The target was the transcriptional regulatory protein LiaR, from Pseudomonadota.

Target sequence: MSDAPAPDIVIALEIDDPVLADRLATLLGGVAGLRLAVPGEQATAAIVARSKEAGAGGDFELTPRELDVLALLAEGASNKMIAQRLGISVHTAKFHVGSLLDKLDATGRTDAVAHAARRGVINL

Starting minibinder sequence: SLELRVYGPLTSRQVDILEDVRAVLKRDAEAADPDDESTIMIREFLETFAADLRRLRREADEREAN

Folding the sequences together gives this model.
Amino acid sequence: MSDAPAPDIVIALEIDDPVLADRLATLLGGVAGLRLAVPGEQATAAIVARSKEAGAGGDFELTPRELDVLALLAEGASNKMIAQRLGISVHTAKFHVGSLLDKLDATGRTDAVAHAARRGVINL
Amino acid sequence: SLELRVYGPLTSRQVDILEDVRAVLKRDAEAADPDDESTIMIREFLETFAADLRRLRREADEREAN
Repeated sequence: MSDAPAPDIVIALEIDDPVLADRLATLLGGVAGLRLAVPGEQATAAIVARSKEAGAGGDFELTPRELDVLALLAEGASNKMIAQRLGISVHTAKFHVGSLLDKLDATGRTDAVAHAARRGVINL
Repeated sequence: SLELRVYGPLTSRQVDILEDVRAVLKRDAEAADPDDESTIMIREFLETFAADLRRLRREADEREAN
């Protein structure tokens, strides 16, 4: 029987995508009886993101869609143009650009292209 | 992508709270842009999450019956 003021369940979010993690944290924060774990806290359960990419194993990994987006960024395309060229929504294009910037530890699109070139992901 | 990881047996009350999580995620995904990648990941998670909750409910019920 739980104590009256304590949460009944503590959930950790172990997610490497910051946009997804923030979205889930906001949604779960509204659930009665649930608290999100702080870093280092023992949790009752966790929602974990896993990469599906074969064999990559490294710190750096781009999906095929993200590689398409990166190529377009290197050409100077806006998010709207990326959406048009790839046949996806502008929201989806913005998600891919944001994820890509985060993976490259970049402050903007030009910085992202430079990081990718240094890592050998693209050639110009 | 997303998966649920459980670090010990859950009570029926804790499973109930996870059902509330499922309902919130489902409502959010239904209202959101279906082409959004995080929406897609949440929808995929909901499928495995539903199966996990059925298993966790059975396990909790069995412990409480004993």

All structures and outcomes described here were computed, and none was measured experimentally.

Against the starting design, the V24T/S38N mutant tied on predicted affinity. In the binder's first helix, Thr24 lay against target Leu27, as the similarly shaped valine had. In the second helix, Asn38 rested on target Leu20, which serine had only grazed, while binder Leu25 lost contact with target Leu24. The starting design remained the current lead.

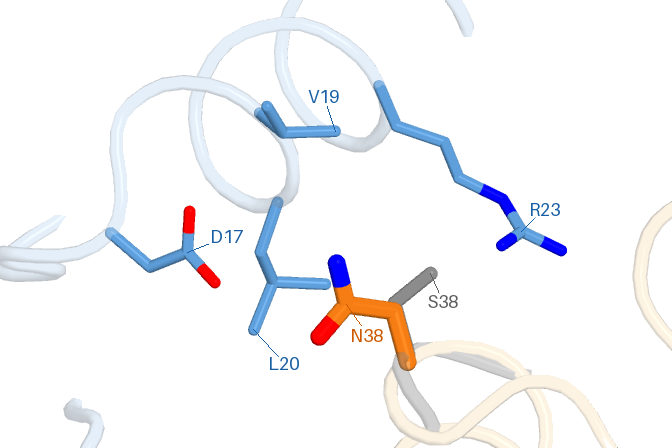
S38N near target Asp17, Val19, Leu20 and Arg23, with the old side chain (gray) overlaid on the new (orange) and target residues in blue. Here and below, any dashes link polar atoms that lie close in one sampled model; some don't hold up in repeat predictions, and the text doesn't count them.

S38H/E47I made for a better predicted binder and became the current lead. His38 reached farther than serine, hydrogen bonding to target Asp17 and laying its ring against target Val19 and Leu20. Binder position 47, also in the second helix, had no consistent contact as glutamate or isoleucine, and binder Leu25 again lost target Leu24. Either the histidine contacts or the removal of a negative charge could have contributed.

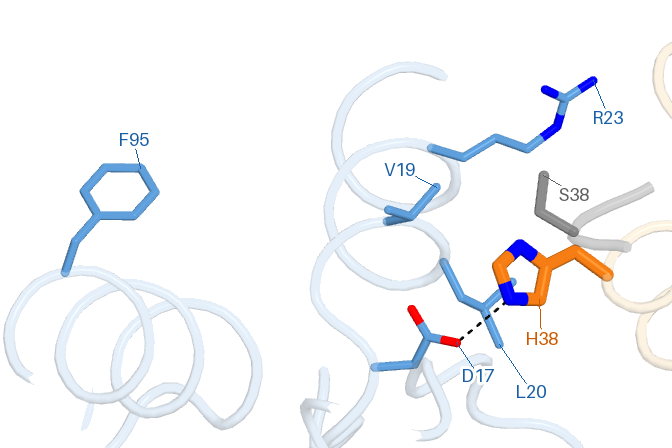
S38H with target Asp17, Val19, Leu20, Arg23 and Phe95.

The L18W/H38Y mutant's modelled grip was looser than the current lead's, and it was dropped. In the first helix, Leu18 had touched target Ile9, whereas tryptophan also reached Ile11, Leu34 and Ala45. Tyr38 preserved the hydrogen bond to target Asp17 and the neighboring nonpolar contacts. The contacts did not explain the loss, although the larger rings may have been hard to accommodate.

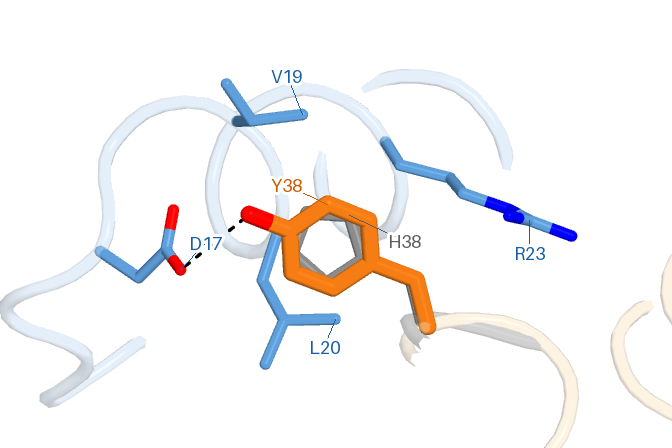
H38Y, overlaid, with target Asp17, Val19, Leu20 and Arg23.

Versus the current lead, H38N/I47V was predicted to bind about equally well and was not kept. Asn38 retained target Leu20 but gave up Val19 and the hydrogen bond to Asp17. Val47, like the isoleucine before it, had no stable partner. This suggested that the histidine contacts were dispensable and that removing binder Glu47 might have mattered in the earlier gain.

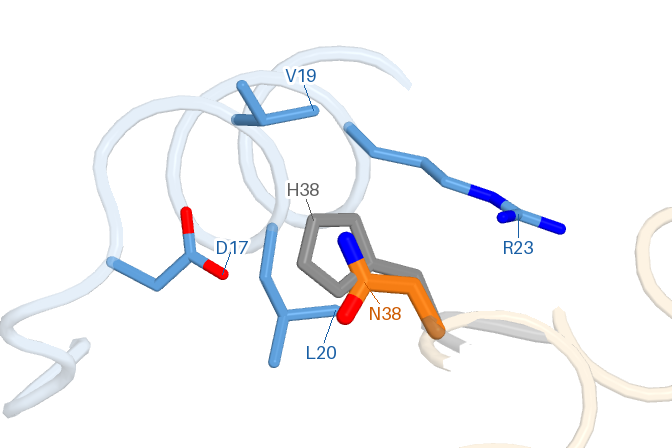
H38N, overlaid, with target Asp17, Val19, Leu20 and Arg23.

With L10I/E44R included, the binder was expected to outbind the current lead, and this mutant replaced it. Binder loop residue 10 only brushed target Thr44 in either form. In the second helix, Glu44 had lacked a partner, whereas Arg44 lay against target Leu67 and Ile122, which suit its long aliphatic stem. The binder also shifted, its Arg43 forming a salt bridge with target Asp68 and its Ile47 meeting target Ala71. Engaging this additional surface plausibly accounted for the gain.

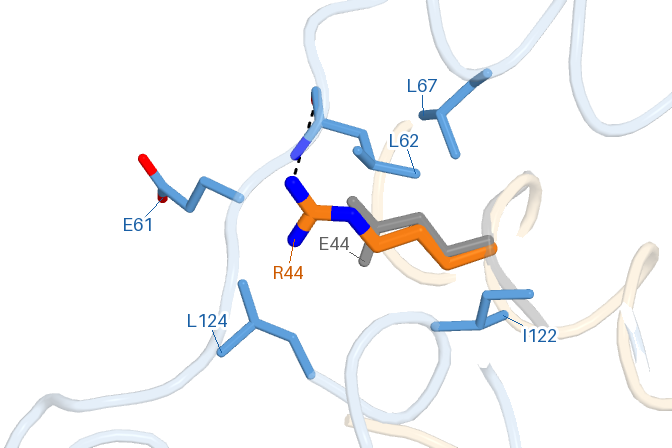
E44R, overlaid, with target Glu61, Leu62, Leu67, Ile122 and Leu124.

Computed affinity for R43F/A51K showed no real departure from the current lead, which was retained. Phe43 exchanged the salt bridge to target Asp68 for contact with target Arg118. Farther along the second helix, Ala51 had skimmed target Val113, and lysine found no lasting partner. The binder shifted, separating its Ile42 from target Leu20 and its Ile47 from target Ala71, without evident net cost.

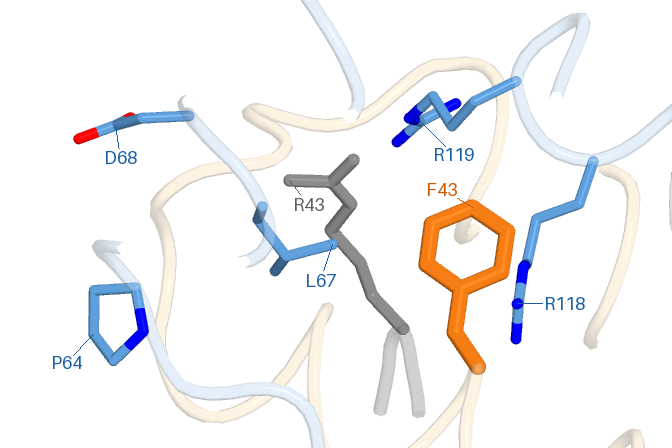
R43F with target Pro64, Leu67, Asp68, Arg118 and Arg119.

The E3D/R54Q mutant tied with the current lead on predicted affinity and was set aside. In the binder's strand, Asp3 kept the main-chain hydrogen bond to target Val48, a bond that requires no particular side chain. In the second helix, Gln54 lost arginine's hydrogen bond to the backbone of target Ala74. Elsewhere, binder Tyr7 gained one to target Glu14.

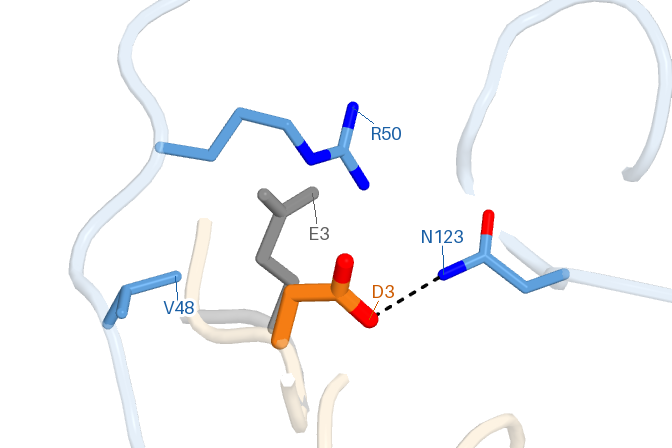
E3D with target Val48, Arg50 and Asn123.

E3Y/H38T made for an essentially unchanged binder in the predictions and was not adopted. Tyr3 kept the backbone pairing with target Val48 and added side-chain contact there. Thr38 held only target Leu20, again suggesting that the Asp17 bond was optional. Binder Arg5 and Tyr7 gained polar contacts with target Glu14, while binder Leu2 lost target Ile47 and binder Arg43 lost its salt bridge.

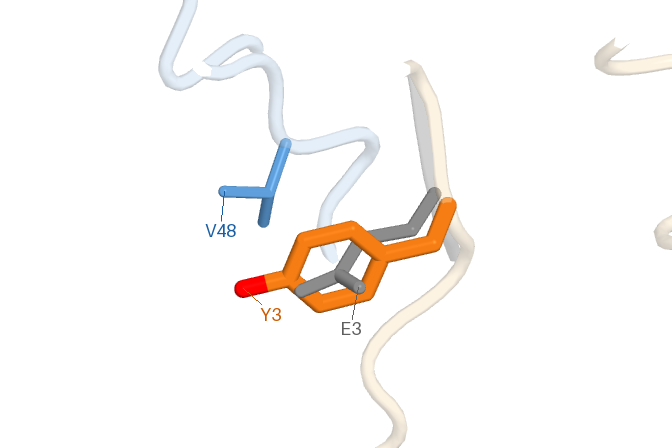
E3Y, overlaid, with target Val48.

The Q14E/V24H mutant's computed grip was neither tighter nor looser, so the current lead stood. In the first helix, Glu14 stayed against target Ile9 but, lacking glutamine's amide donor, lost the hydrogen bond to the backbone of target Asp8. His24 left target Leu27 for Gly30 and Val31, bonding to the Gly30 backbone. These exchanges may have offset each other.

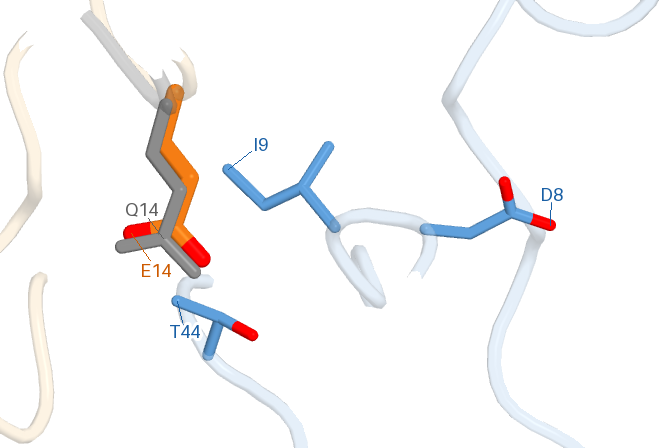
Q14E with target Asp8, Ile9 and Thr44.

Versus the current lead, H38M/T39Y was predicted to bind worse and was discarded. Met38 touched target Val19, Leu20 and Arg23 but lost the bond to Asp17. Tyr39 lost threonine's hydrogen bond to target Arg23 and found no replacement. Binder Asp36 and Ile42 also parted from that arginine, and binder Met41 from target Leu20. Because other mutants had tolerated losing the Asp17 bond, disruption around Arg23 was the likelier cause.

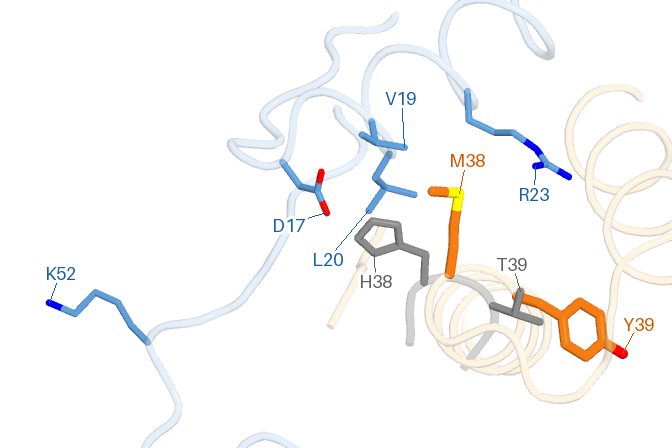
H38M/T39Y with target Asp17, Val19, Leu20, Arg23 and Lys52.

With Q14H/V21A included, the binder was expected to track the current lead closely, and neither change was kept. His14 retained target Ile9 without the backbone bond to Asp8. In the same helix, the smaller Ala21 still touched target Val31 but no longer reached Leu28. New contacts from binder Glu3 to target Arg50, and from binder Tyr7 to target Glu14 and Thr44, may have compensated.

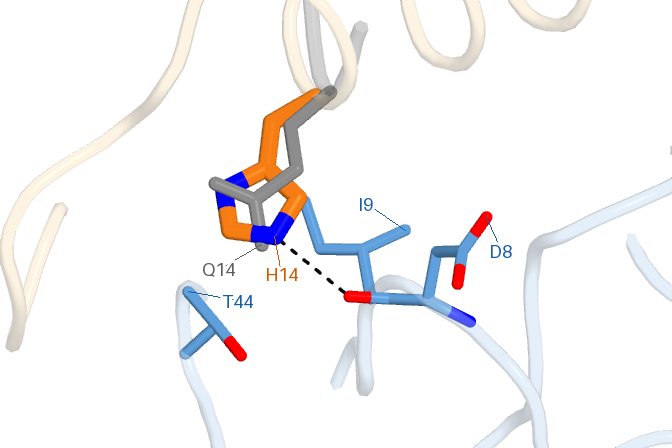
Q14H with target Asp8, Ile9 and Thr44.

Predicted affinity for Y7V/R44Q did not depart appreciably from the current lead, which stayed in place. Val7, in the loop after the binder's strand, kept the backbone bond to target Thr44 and leaned on that residue instead of Ala45 and Ala46. Gln44 retained target Leu67 but lost Ile122, while binder Arg5 gained a salt bridge to target Glu14. A positive charge at binder position 44 thus appeared unnecessary.

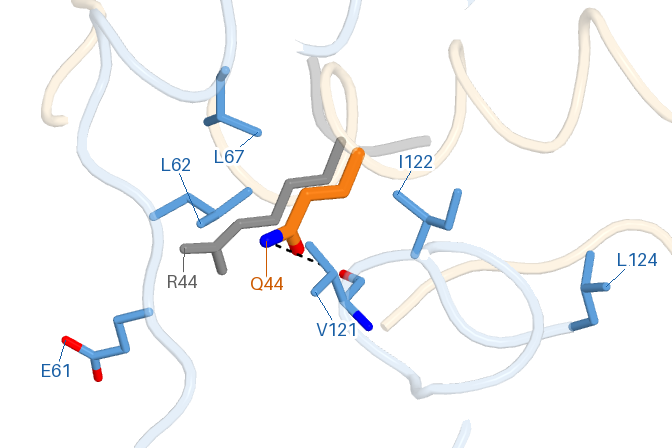
R44Q with target Glu61, Leu62, Leu67 and Ile122.

Against the current lead, the A29W/T39D mutant lost heavily on predicted affinity and was rejected. In the first helix, Ala29 had grazed target Arg23, whereas tryptophan made only glancing contact with target Ala71 and Glu75. Asp39 replaced threonine's hydrogen bond to Arg23 with a salt bridge. These contacts did not explain so large a loss. Tryptophan's bulk or the cost of partly burying aspartate could have been responsible.

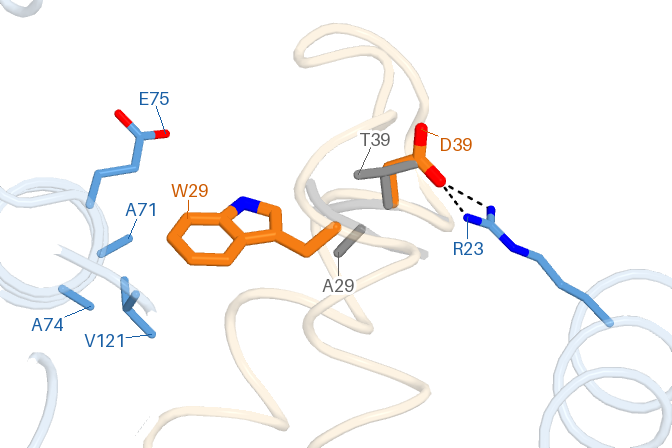
A29W/T39D, overlaid, with target Arg23, Ala71, Ala74, Glu75 and Val121.

E3H/R5V made for a binder of similar modelled strength and was not carried forward. Both strand positions kept their backbone bonds, to target Val48 and Ala46 respectively. His3 added side-chain contact with Val48 and a hydrogen bond to target Arg50, while Val5 removed a positive charge from beside that arginine. Although chemically reasonable, these changes brought no net benefit.

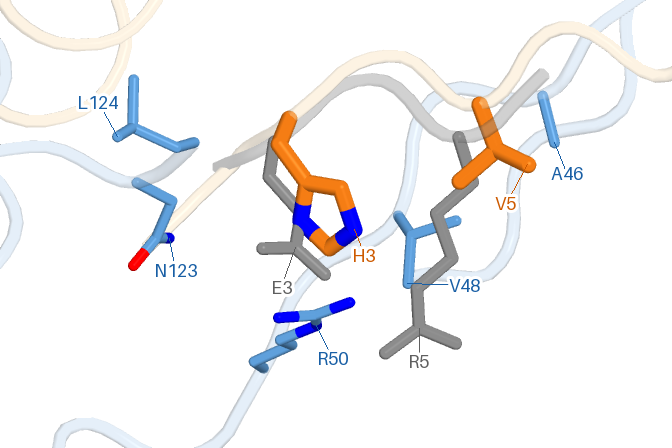
E3H/R5V with target Ala46, Val48, Arg50, Asn123 and Leu124.

The R5E/A51K mutant's predicted grip was much as before, leaving the current lead unchanged. Glu5 preserved the strand pairing and turned the like-charge approach to target Arg50 into a salt bridge. Lys51 lost alanine's marginal contact with target Val113, and binder Arg43 and Ile47 disengaged from target Asp68 and Ala71. Losses along the second helix may have cancelled any gain on the strand.

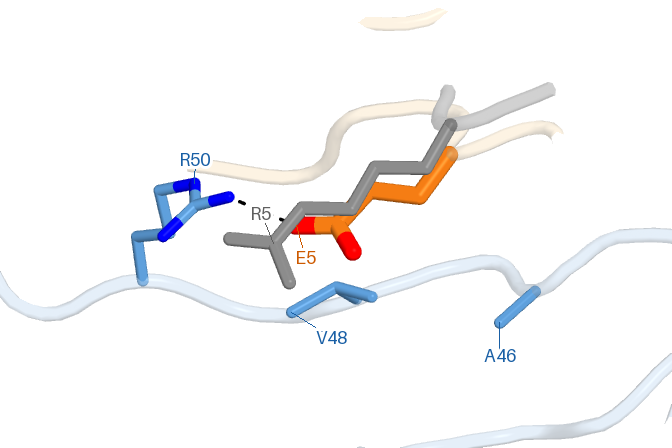
R5E with target Ala46, Val48 and Arg50.

Versus the current lead, Q14Y/V24K was computed to bind about as well and was not retained. Tyr14 kept a hydrogen bond to the backbone of target Asp8 and spread its ring across Asp8, Ile9 and Thr44. Lys24 moved from target Leu27 to Gly30 and Val31. Both binder positions therefore seemed tolerant of varied size and polarity.

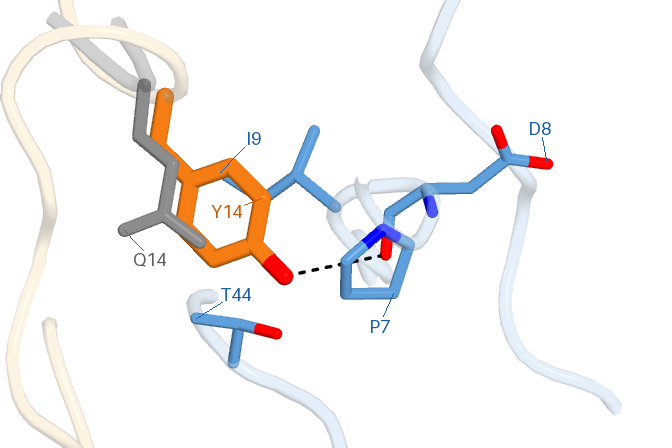
Q14Y with target Pro7, Asp8, Ile9 and Thr44.

With L4F/I10L included, predicted binding stayed close to that of the current lead, which was kept. In the strand, Phe4 settled against target Ala45, which leucine had only brushed. Restored Leu10 remained at the fringe of target Thr44, and binder Ile47 lost target Ala71. Tolerance of this reversal pointed to E44R as the likelier source of the earlier gain, although neither change was tested alone.

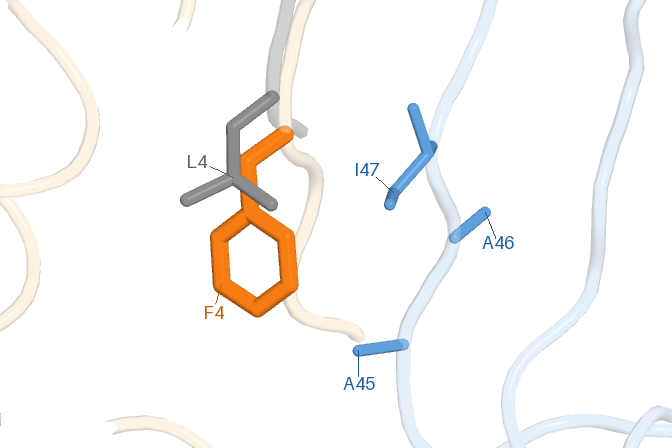
L4F with target Ala45, Ala46 and Ile47.

Modelled affinity for Y7F/A51L showed no clear departure from the current lead, and the mutant was not adopted. Phe7 preserved the backbone bond to target Thr44 and the contacts with Ala45 and Ala46, so tyrosine's hydroxyl appeared dispensable. Leu51 made fuller contact with target Val113 than alanine had, and binder Lys26 formed a salt bridge with target Glu75, without evident advantage.

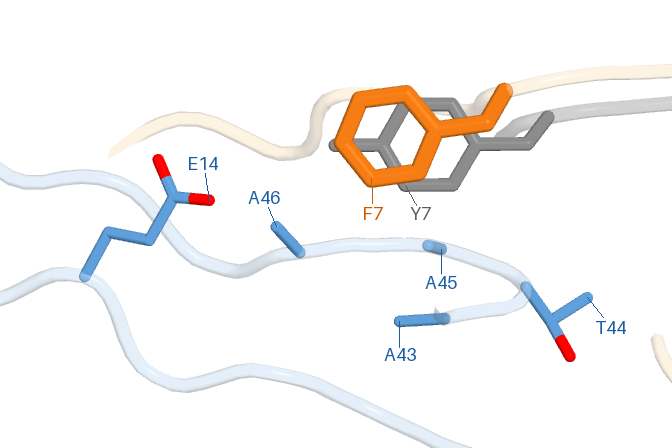
Y7F with target Glu14, Ala43, Thr44, Ala45 and Ala46.

The best design overall carried L10I/S38H/E44R/E47I. It was predicted to bind better than the starting design, with a confidently modelled interface.

Final sequence: SLELRVYGPITSRQVDILEDVRAVLKRDAEAADPDDEHTIMIRRFLITFAADLRRLRREADEREAN

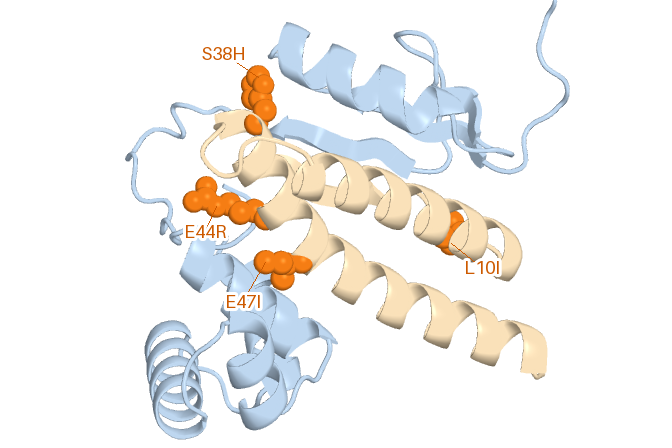
The final complex, with the target in pale blue, the binder in pale orange and side chains differing from the start as orange spheres.

The predictions favored a binder whose residues 1, 3, 5 and 7 paired through the backbone with target Arg50, Val48, Ala46 and Thr44, leaving considerable side-chain freedom at 3, 5 and 7. Nonpolar binder residues Leu2, Ile17, Leu18, Val21, Leu25, Met41, Ile42 and Phe45 covered the target surface around Ile9, Leu20, Leu24, Leu27, Val31 and Ile47, although most were never varied. Binder Arg13 paired with target Asp8, while acidic Asp28 and Asp36 and the small, neutral Thr39 surrounded target Arg23.

In the second helix, the predictions favored replacing the glutamates at 44 and 47, near target Leu67, Ala71 and Ile122. Arginine or glutamine suited binder position 44, isoleucine or valine suited 47, and histidine, asparagine or threonine suited 38. They argued against combining tryptophan at 18 with tyrosine at 38, and against both mutants that replaced Thr39, especially the one pairing aspartate there with tryptophan at 29, though no single change was isolated as the cause. Added contacts or salt bridges did not reliably improve predicted binding.